Minibinder mutations against an M67 family metallopeptidase

A phenylalanine on a surface helix was the most distinctive residue of the chosen site, with a leucine one turn away and arginines and glutamates around the pair. The target was an M67 family metallopeptidase from an Alphaproteobacteria bacterium, possibly one domain of it, and the binder was a helical protein of 64 residues. Structures and outcomes were computed, not measured, and reflected how a model judged each variant's interface.

Target sequence: MKPATVTLFASDRSQLSRFALATAPAECCGLLVGHQTEDTIEITAVHATENLSTDKLKGFEIDFRVRLQLEEQLATGPDRIVGLYHSHPNGNPRPSDRDLEEAAEQDFVWLILAVDGIGAVDLSAWWMSRSVNNTKSFSALPITIKR

Starting binder: DWRRLVEQVEDPEFREFAREVLAAADDQDEFLRILLFRAASSPELSRFARALGRRIIREEEAEQ

Predicted structure:
């Protein structure tokens, strides 16, 4: 069930930009917490994680222990893990071929933080899904920043 | 040893899936990483994989 849009608080948008800038030229990554109301996914928190990739300049790996522990912590409340974020220090706002190859969880929001060489950070949102034939795809999501 | 938890899985199809992952992995971290990645294609397998993963981590933590 692809949402029509995703929302992100302005404070979290700023925090994600700071993470992306602080880690460049390596990628940062983490998990997105929230819930779906009708056709909107509302991101309510960002959960930074260490990038475990052996090649942090071109990829990211989220610690599966953190993923599992966070899911357990959220089990009694209204929120769940709704997606992930990672940065592209090369400035590309789109998911890479590697992003698609290594994507696992379906029905998941991906936020990409594209960093240019002068410190501007562009945010884009993508929906990761699998077809009935198990074909993975990313499709663009409109994103709304909430104050 | 966390490997015994694979043999304790009651559902034979989930057990066989976990055995195939066990055969592909050299250690616990690799086992969990492959388990979660391969299970992602099926919601039922994903729920199983996360439950098994949490149990493995809990038993590791109980051992200090």
């Amino acid at each position: 069930m692809k949402p029509a849009t995703v929302t992100l608080f302005a404070s979290d948008r700023s925090q994600l930009s700071r993470f992306a800038l602080a880690t460049a030229p390596a990628e940062c990554c983490g998990l997105l917490v929230g819930h779906q109301t009708e056709d909107t996914i509302e991101i309510t928190a960002v959960h930074a994680t260490e990038n475990l990739s052996t090649d942090k300049l071109k990829g990211f790996e989220i610690d599966f222990r953190v993923r599992l522990q966070l899911e357990e912590q959220l089990a009694t409340g209204p929120d769940r893990i709704v997606g992930l974020y990672h940065s592209h220090p090369n400035g590309n706002p789109r998911p890479s071929d590697r992003d698609l190859e290594e994507a696992a969880e379906q029905d998941f929001v991906w936020l990409i933080l594209a960093v240019d060489g002068i410190g501007a950070v562009d945010l884009s949102a993508w929906w990761m899904s699998r077809s009935v034939n198990n074909t993975k795809s990313f499709s663009a999501l409109p994103i709304t920043i909430k104050r | 040893d966390w490997r015994r938890l694979v043999e304790q899985v009651e559902d034979p199809e989930f057990r066989e899936f976990a055995r195939e992952v066990l055969a592909a992995a050299d250690d616990q971290d690799e086992f969990l990483r492959i388990l979660l990645f391969r299970a992602a294609s099926s919601p039922e397998l994903s729920r199983f994989a996360r439950a098994l993963g949490r149990r493995i981590i809990r038993e590791e933590e109980a051992e200090q």

The binder's third helix lay across target Phe64 and reached the loop carrying Ala104. Its fourth helix faced target Arg65, Leu68, Glu71 and Glu72. Each step was made on the current lead, initially the starting binder, and compared with it.

Step 1. With arginine in place of binder Leu32, predicted binding weakened sharply. The leucine had rested against target Phe64, whereas the variant could not be placed reliably on the target. A charged group probably suited that nonpolar contact poorly, especially with target Arg65 nearby. The mutation was dropped.

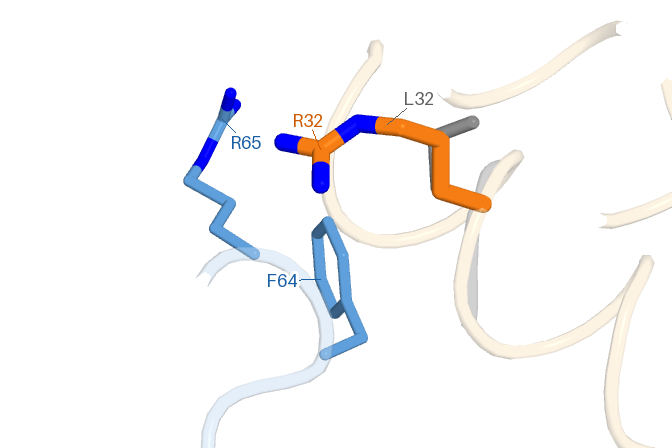
Arginine in place of binder Leu32, overlaid on the earlier pose near target Phe64 and Arg65, with the old side chain gray, the new one orange and target residues blue. Here and below, any dashes link polar atoms that lie close in one sampled model; the text counts only contacts that most of the models share.

Step 2. In this binder, tryptophan in place of Phe37 and tyrosine in place of Arg54 greatly reduced predicted binding. Phe37 had lain against target Glu102 and Ala104, while Arg54 had touched Leu68 and Glu72 and formed a salt bridge with Glu71. No dependable binding arrangement emerged. Either bulky ring might have crowded the interface, and neither was kept.

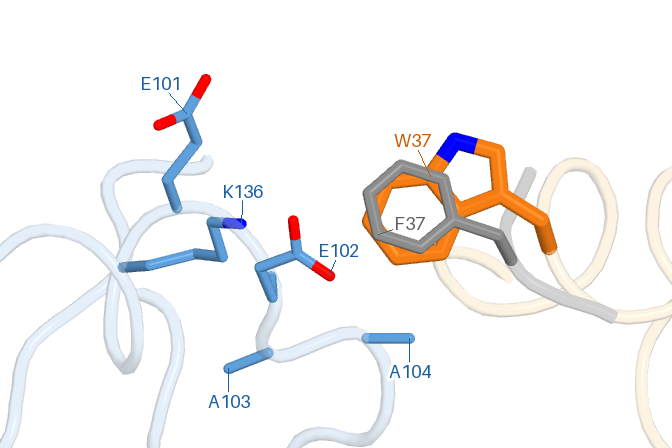
Tryptophan in place of binder Phe37, with target Glu102, Ala104 and neighboring residues.

Step 3. Given arginine in place of Phe37 and asparagine in place of Arg54, the binder was expected to bind worse. Its position on the target became uncertain. Losing the ring beside target Ala104 or the long side chain over Leu68 could each have cost nonpolar contact. The lead was unchanged.

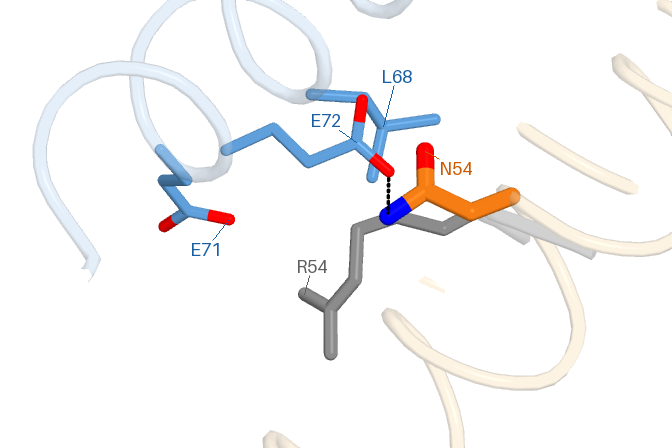
Asparagine in place of binder Arg54, with target Leu68, Glu71 and Glu72.

Step 4. Alanine in place of binder Gln28 seemed to do little to predicted binding. The glutamine had hydrogen-bonded to target Arg65, which alanine only grazed, and binder Arg54 also lost contact with Leu68. The hydrogen bond appeared dispensable, perhaps because water could replace it, but the mutation was not adopted.

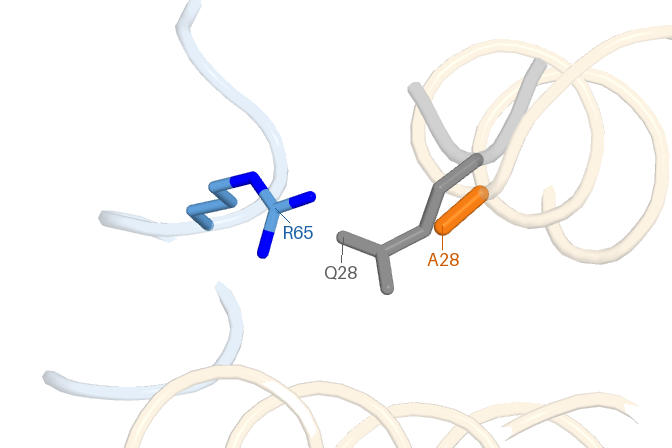
Alanine in place of binder Gln28, with target Arg65.

Step 5. Modelling isoleucine in place of binder Leu32 suggested much better binding. Both side chains sat against target Phe64, and binder Gln28 lost its hydrogen bond to Arg65, so the contacts alone did not explain the gain. Isoleucine branches closer to the backbone and may have fitted the ring more snugly. This variant became the current lead.

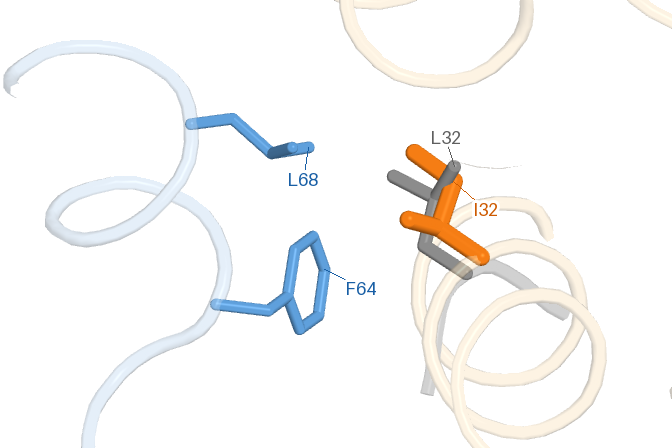
Isoleucine in place of binder Leu32, with target Phe64 and Leu68.

Step 6. With leucine in place of binder Ile57, predicted binding held roughly steady. Isoleucine had touched target Arg65 in this lead, and leucine reached Leu68 as well. Either hydrophobic shape seemed acceptable beside the arginine's hydrocarbon stem, and the lead retained isoleucine.

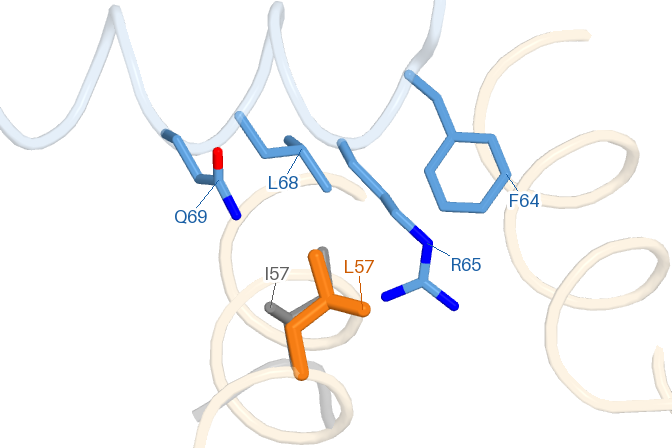
Leucine in place of binder Ile57, with target Phe64, Arg65, Leu68 and Gln69.

Step 7. In this binder, glutamine in place of Leu45 and isoleucine in place of Arg54 boosted predicted binding. Position 45 had no lasting target contact in either form. Ile54 still touched target Leu68 and Glu72 but gave up the salt bridge to Glu71. A compact nonpolar group may have covered Leu68 better than a flexible arginine, although an indirect effect of Gln45 could not be excluded. Both mutations entered the current lead.

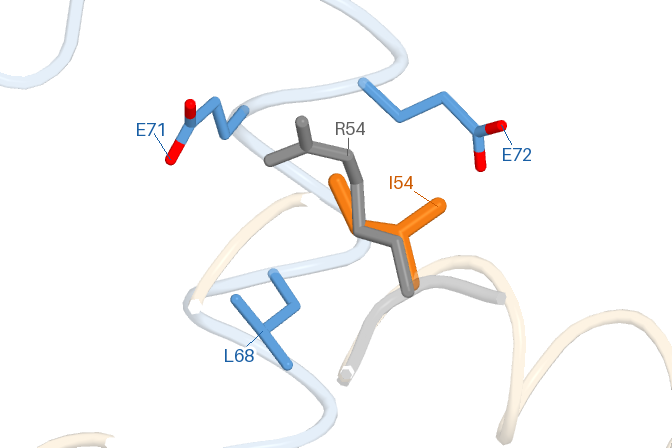
Isoleucine in place of binder Arg54, with target Leu68, Glu71 and Glu72.

Step 8. Given phenylalanine in place of Ser42, the binder was expected to bind far worse. This loop serine had only brushed target Gln106, and the ring found no stable partner. Binder Ala40 also lost a backbone hydrogen bond to Gln106, suggesting that the large side chain disturbed the local backbone. Serine stayed.

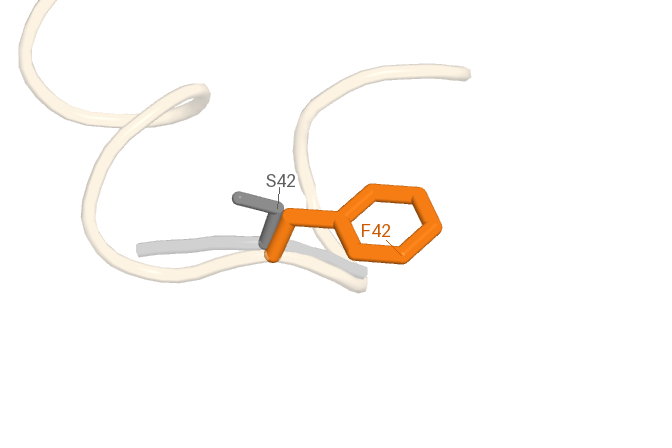
Phenylalanine in place of binder Ser42, with no target residue close enough to be drawn.

Step 9. Valine in place of binder Ile32 and lysine in place of Arg50 together seemed to hurt predicted binding. Valine still met target Phe64, now joined by binder Ile57. Lys50 kept the arginine's contact with target Leu68 and its salt bridge to Glu71, added one to Glu105, and avoided the like charge of Arg67. These apparent gains may have been outweighed by the smaller surface of either new side chain. The pair was discarded.

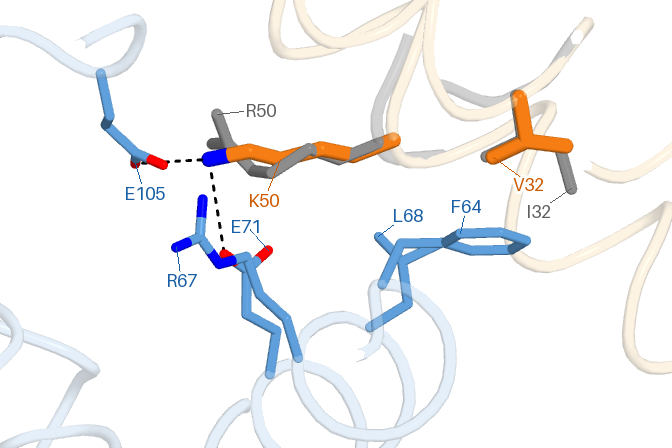
Valine and lysine in place of binder Ile32 and Arg50, with target Phe64, Arg67, Leu68, Glu71 and Glu105.

Step 10. Modelling glycine in place of binder Ile32 and tyrosine in place of Phe37 suggested much poorer binding, with no trustworthy placement on the target. Glycine removed the side chain that had met target Phe64 and could have loosened the helix. Tyrosine added a hydroxyl to the ring that had lain against Glu102 and Ala104. Their effects could not be separated, and neither was retained.

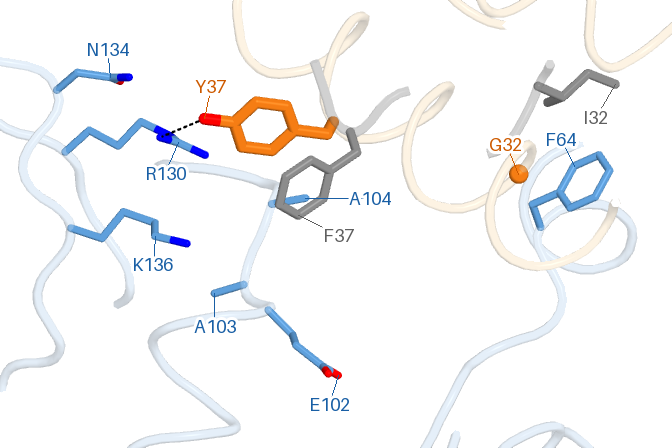
Glycine and tyrosine in place of binder Ile32 and Phe37, with target Phe64, Glu102, Ala104 and nearby residues.

Step 11. With aspartate in place of binder Arg50, predicted binding weakened greatly. Arginine had lain along target Leu68 and paired with Glu71, despite the nearby positive charge of Arg67. The variant's placement was unreliable, plausibly because a short acid lost that packing and repelled Glu71. Arginine remained.

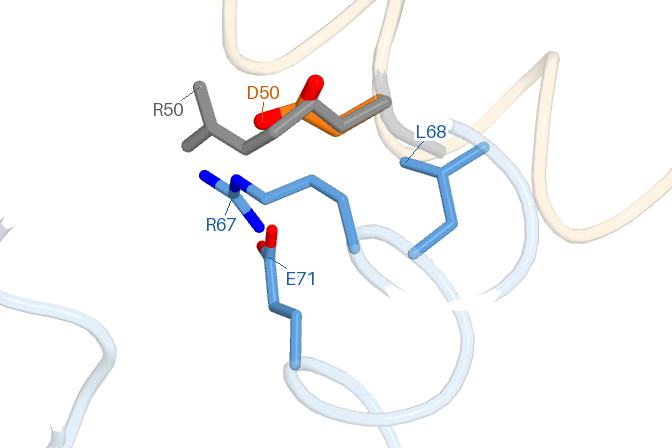
Aspartate in place of binder Arg50, overlaid on the earlier pose with target Arg67, Leu68 and Glu71.

Step 12. In this binder, tyrosine in place of Arg58 and aspartate in place of Glu60 sharply reduced predicted binding. The original residues had formed salt bridges with target Glu72 and Arg65, respectively. Tyrosine lacked the charge for the first, and aspartate may have been too short for the second. No convincing complex was predicted, and the lead stood.

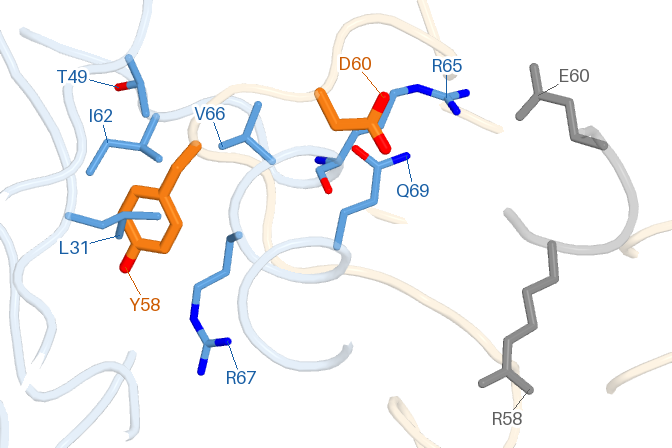
Tyrosine and aspartate in place of binder Arg58 and Glu60, overlaid on the earlier pose with target residues including Arg65, Arg67 and Gln69.

Step 13. Given lysine in place of Arg50 and aspartate in place of its own Glu61, the binder was expected to bind much worse. Lysine again paired with target Glu71 and Glu105 but stayed near Arg67. The shorter Asp61 lost the hydrogen bond to target Gln69, and binder Ala40 lost its backbone bond to Gln106. Either loss could have contributed, and both mutations were dropped.

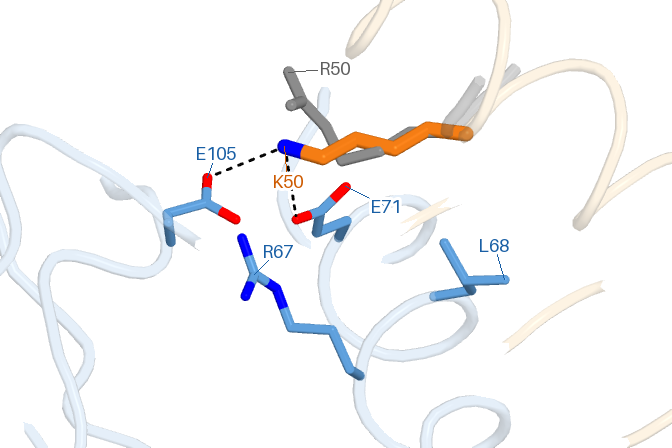
Lysine in place of binder Arg50, with target Arg67, Leu68, Glu71 and Glu105.

Step 14. Valine in place of binder Leu36 seemed to hurt predicted binding severely. Leucine had reached target Leu68, whereas the variant had no well-defined position on the target. Valine is shorter and less favorable in helices, so hydrophobic character alone was apparently insufficient here. Leucine was kept.

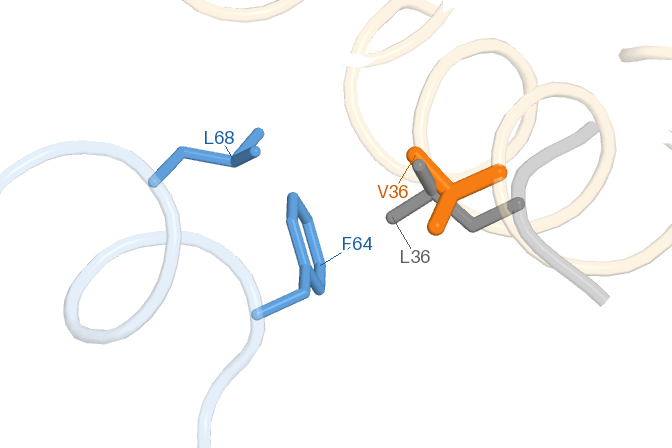
Valine in place of binder Leu36, with target Phe64 and Leu68.

Step 15. Modelling glutamate in place of binder Asp29 and tyrosine in place of Ser41 suggested poorer binding. Glu29 still touched target Phe64 but lost the salt bridge to Arg65, which regained its hydrogen bond with binder Gln28. Position 41 exchanged contact with target Arg130 for a backbone hydrogen bond to Gln106. The new bonds apparently did not make up for the losses, and the lead was unchanged.

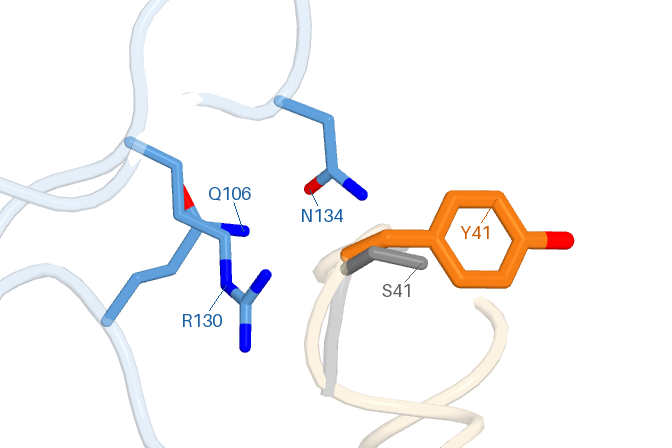
Tyrosine in place of binder Ser41, with target Gln106, Arg130 and Asn134.

Step 16. With lysines in place of binder Arg50 and Arg58, predicted binding weakened. The salt bridges to target Glu71 and Glu72 survived, and Lys50 added one to Glu105, so the contacts offered no clear explanation. Arginine's broad, flat tip may have served better at one or both positions. Both arginines stayed.

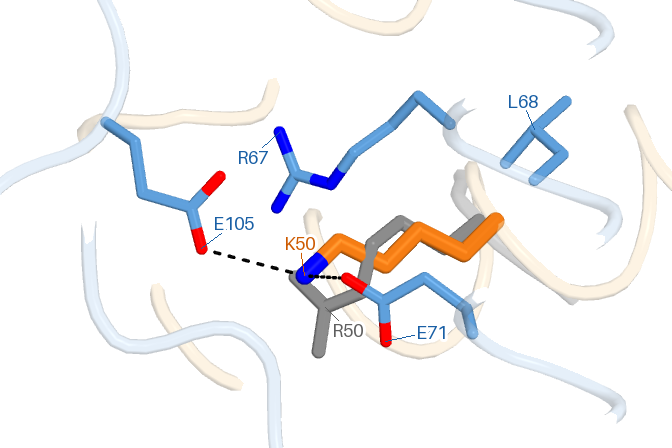
Lysine in place of binder Arg50, with target Arg67, Leu68, Glu71 and Glu105.

Step 17. In this binder, leucine in place of Phe17 and arginine in place of Ile54 reduced predicted binding. Arg54 kept the contacts with target Leu68 and Glu72 and restored the Glu71 salt bridge. Binder Leu36 gained contact with target Phe64, while Ser41 lost Arg130. The result fitted a preference for isoleucine at 54, but position 17, with no sustained target contact, might have affected the binder's fold. Neither mutation was kept.

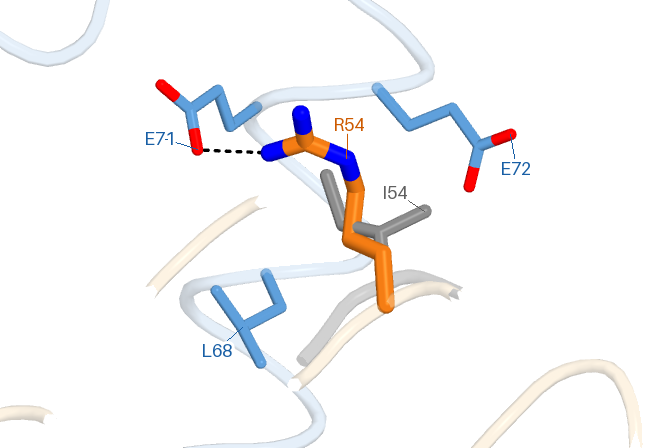
Arginine in place of binder Ile54, with target Leu68, Glu71 and Glu72.

Step 18. Given leucine in place of Ile57 and arginine in place of its own Glu61, the binder was expected to bind better. Leu57 preserved the contacts with target Arg65 and Leu68. Position 61 traded a hydrogen bond to Gln69 for a salt bridge to Glu72, and binder Ile54 gained contact with Glu71. Leucine alone had been neutral in step 6, which pointed to the charge reversal, though that test used an earlier lead. The pair joined the current lead.

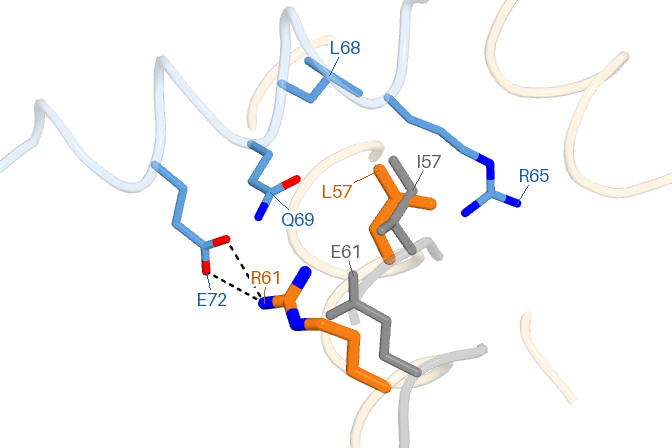
Leucine and arginine in place of binder Ile57 and Glu61, with target Arg65, Leu68, Gln69 and Glu72.

Step 19. Tyrosine in place of binder Ile54 seemed to hurt predicted binding. The ring touched target Leu68 and Glu72 but not Glu71. Binder Phe37 gained contact with Glu102, while Arg58 and Arg61 both lost their salt bridges to Glu72, suggesting that the bulky ring disrupted that charged cluster. Isoleucine remained.

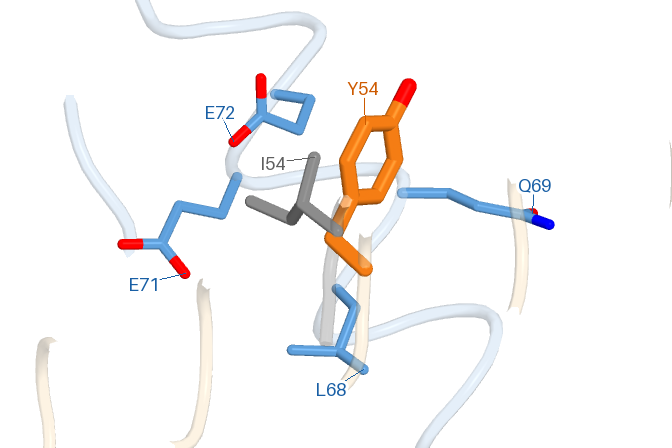
Tyrosine in place of binder Ile54, with target Leu68, Gln69, Glu71 and Glu72.

The best design overall came from step 18 and carried Ile32, Gln45, Ile54, Leu57 and Arg61. Its interface was modelled with confidence, and it was predicted to bind far better than the starting binder.

Final binder: DWRRLVEQVEDPEFREFAREVLAAADDQDEFIRILLFRAASSPEQSRFARALGIRILREERAEQ

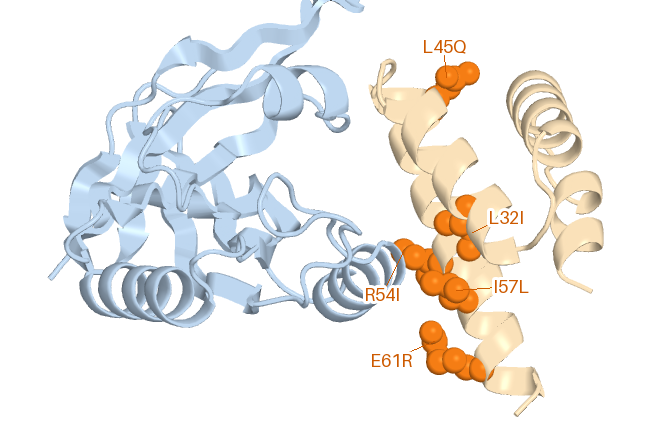
The final complex, with the target pale blue, the binder pale orange and the side chains that differ from the start as orange spheres.

The predictions favored closely fitted aliphatic side chains over target Phe64 and Leu68: isoleucine at binder position 32, leucine at 36, probably isoleucine at 54, and leucine or isoleucine at 57. Binder Phe37 and Ala40 covered target Ala104, although Phe37 was never changed alone. Small residues at 41 and 42 accompanied the backbone hydrogen bonds to target Gln106.

Around this center, the favored design matched the target's charges. Binder Arg50 faced Glu71, Arg58 and Arg61 faced Glu72, and Asp29 and Glu60 faced Arg65. The predictions argued against arginine at 32, valine at 36, an acid at 50, and bulky rings at 42 or 54. Every variant that swapped an interface arginine for lysine, or changed an acid's length, also fared worse, though always with a second mutation present. Overall, the predictions favored side chains of suitable shape and reach over additional salt bridges alone.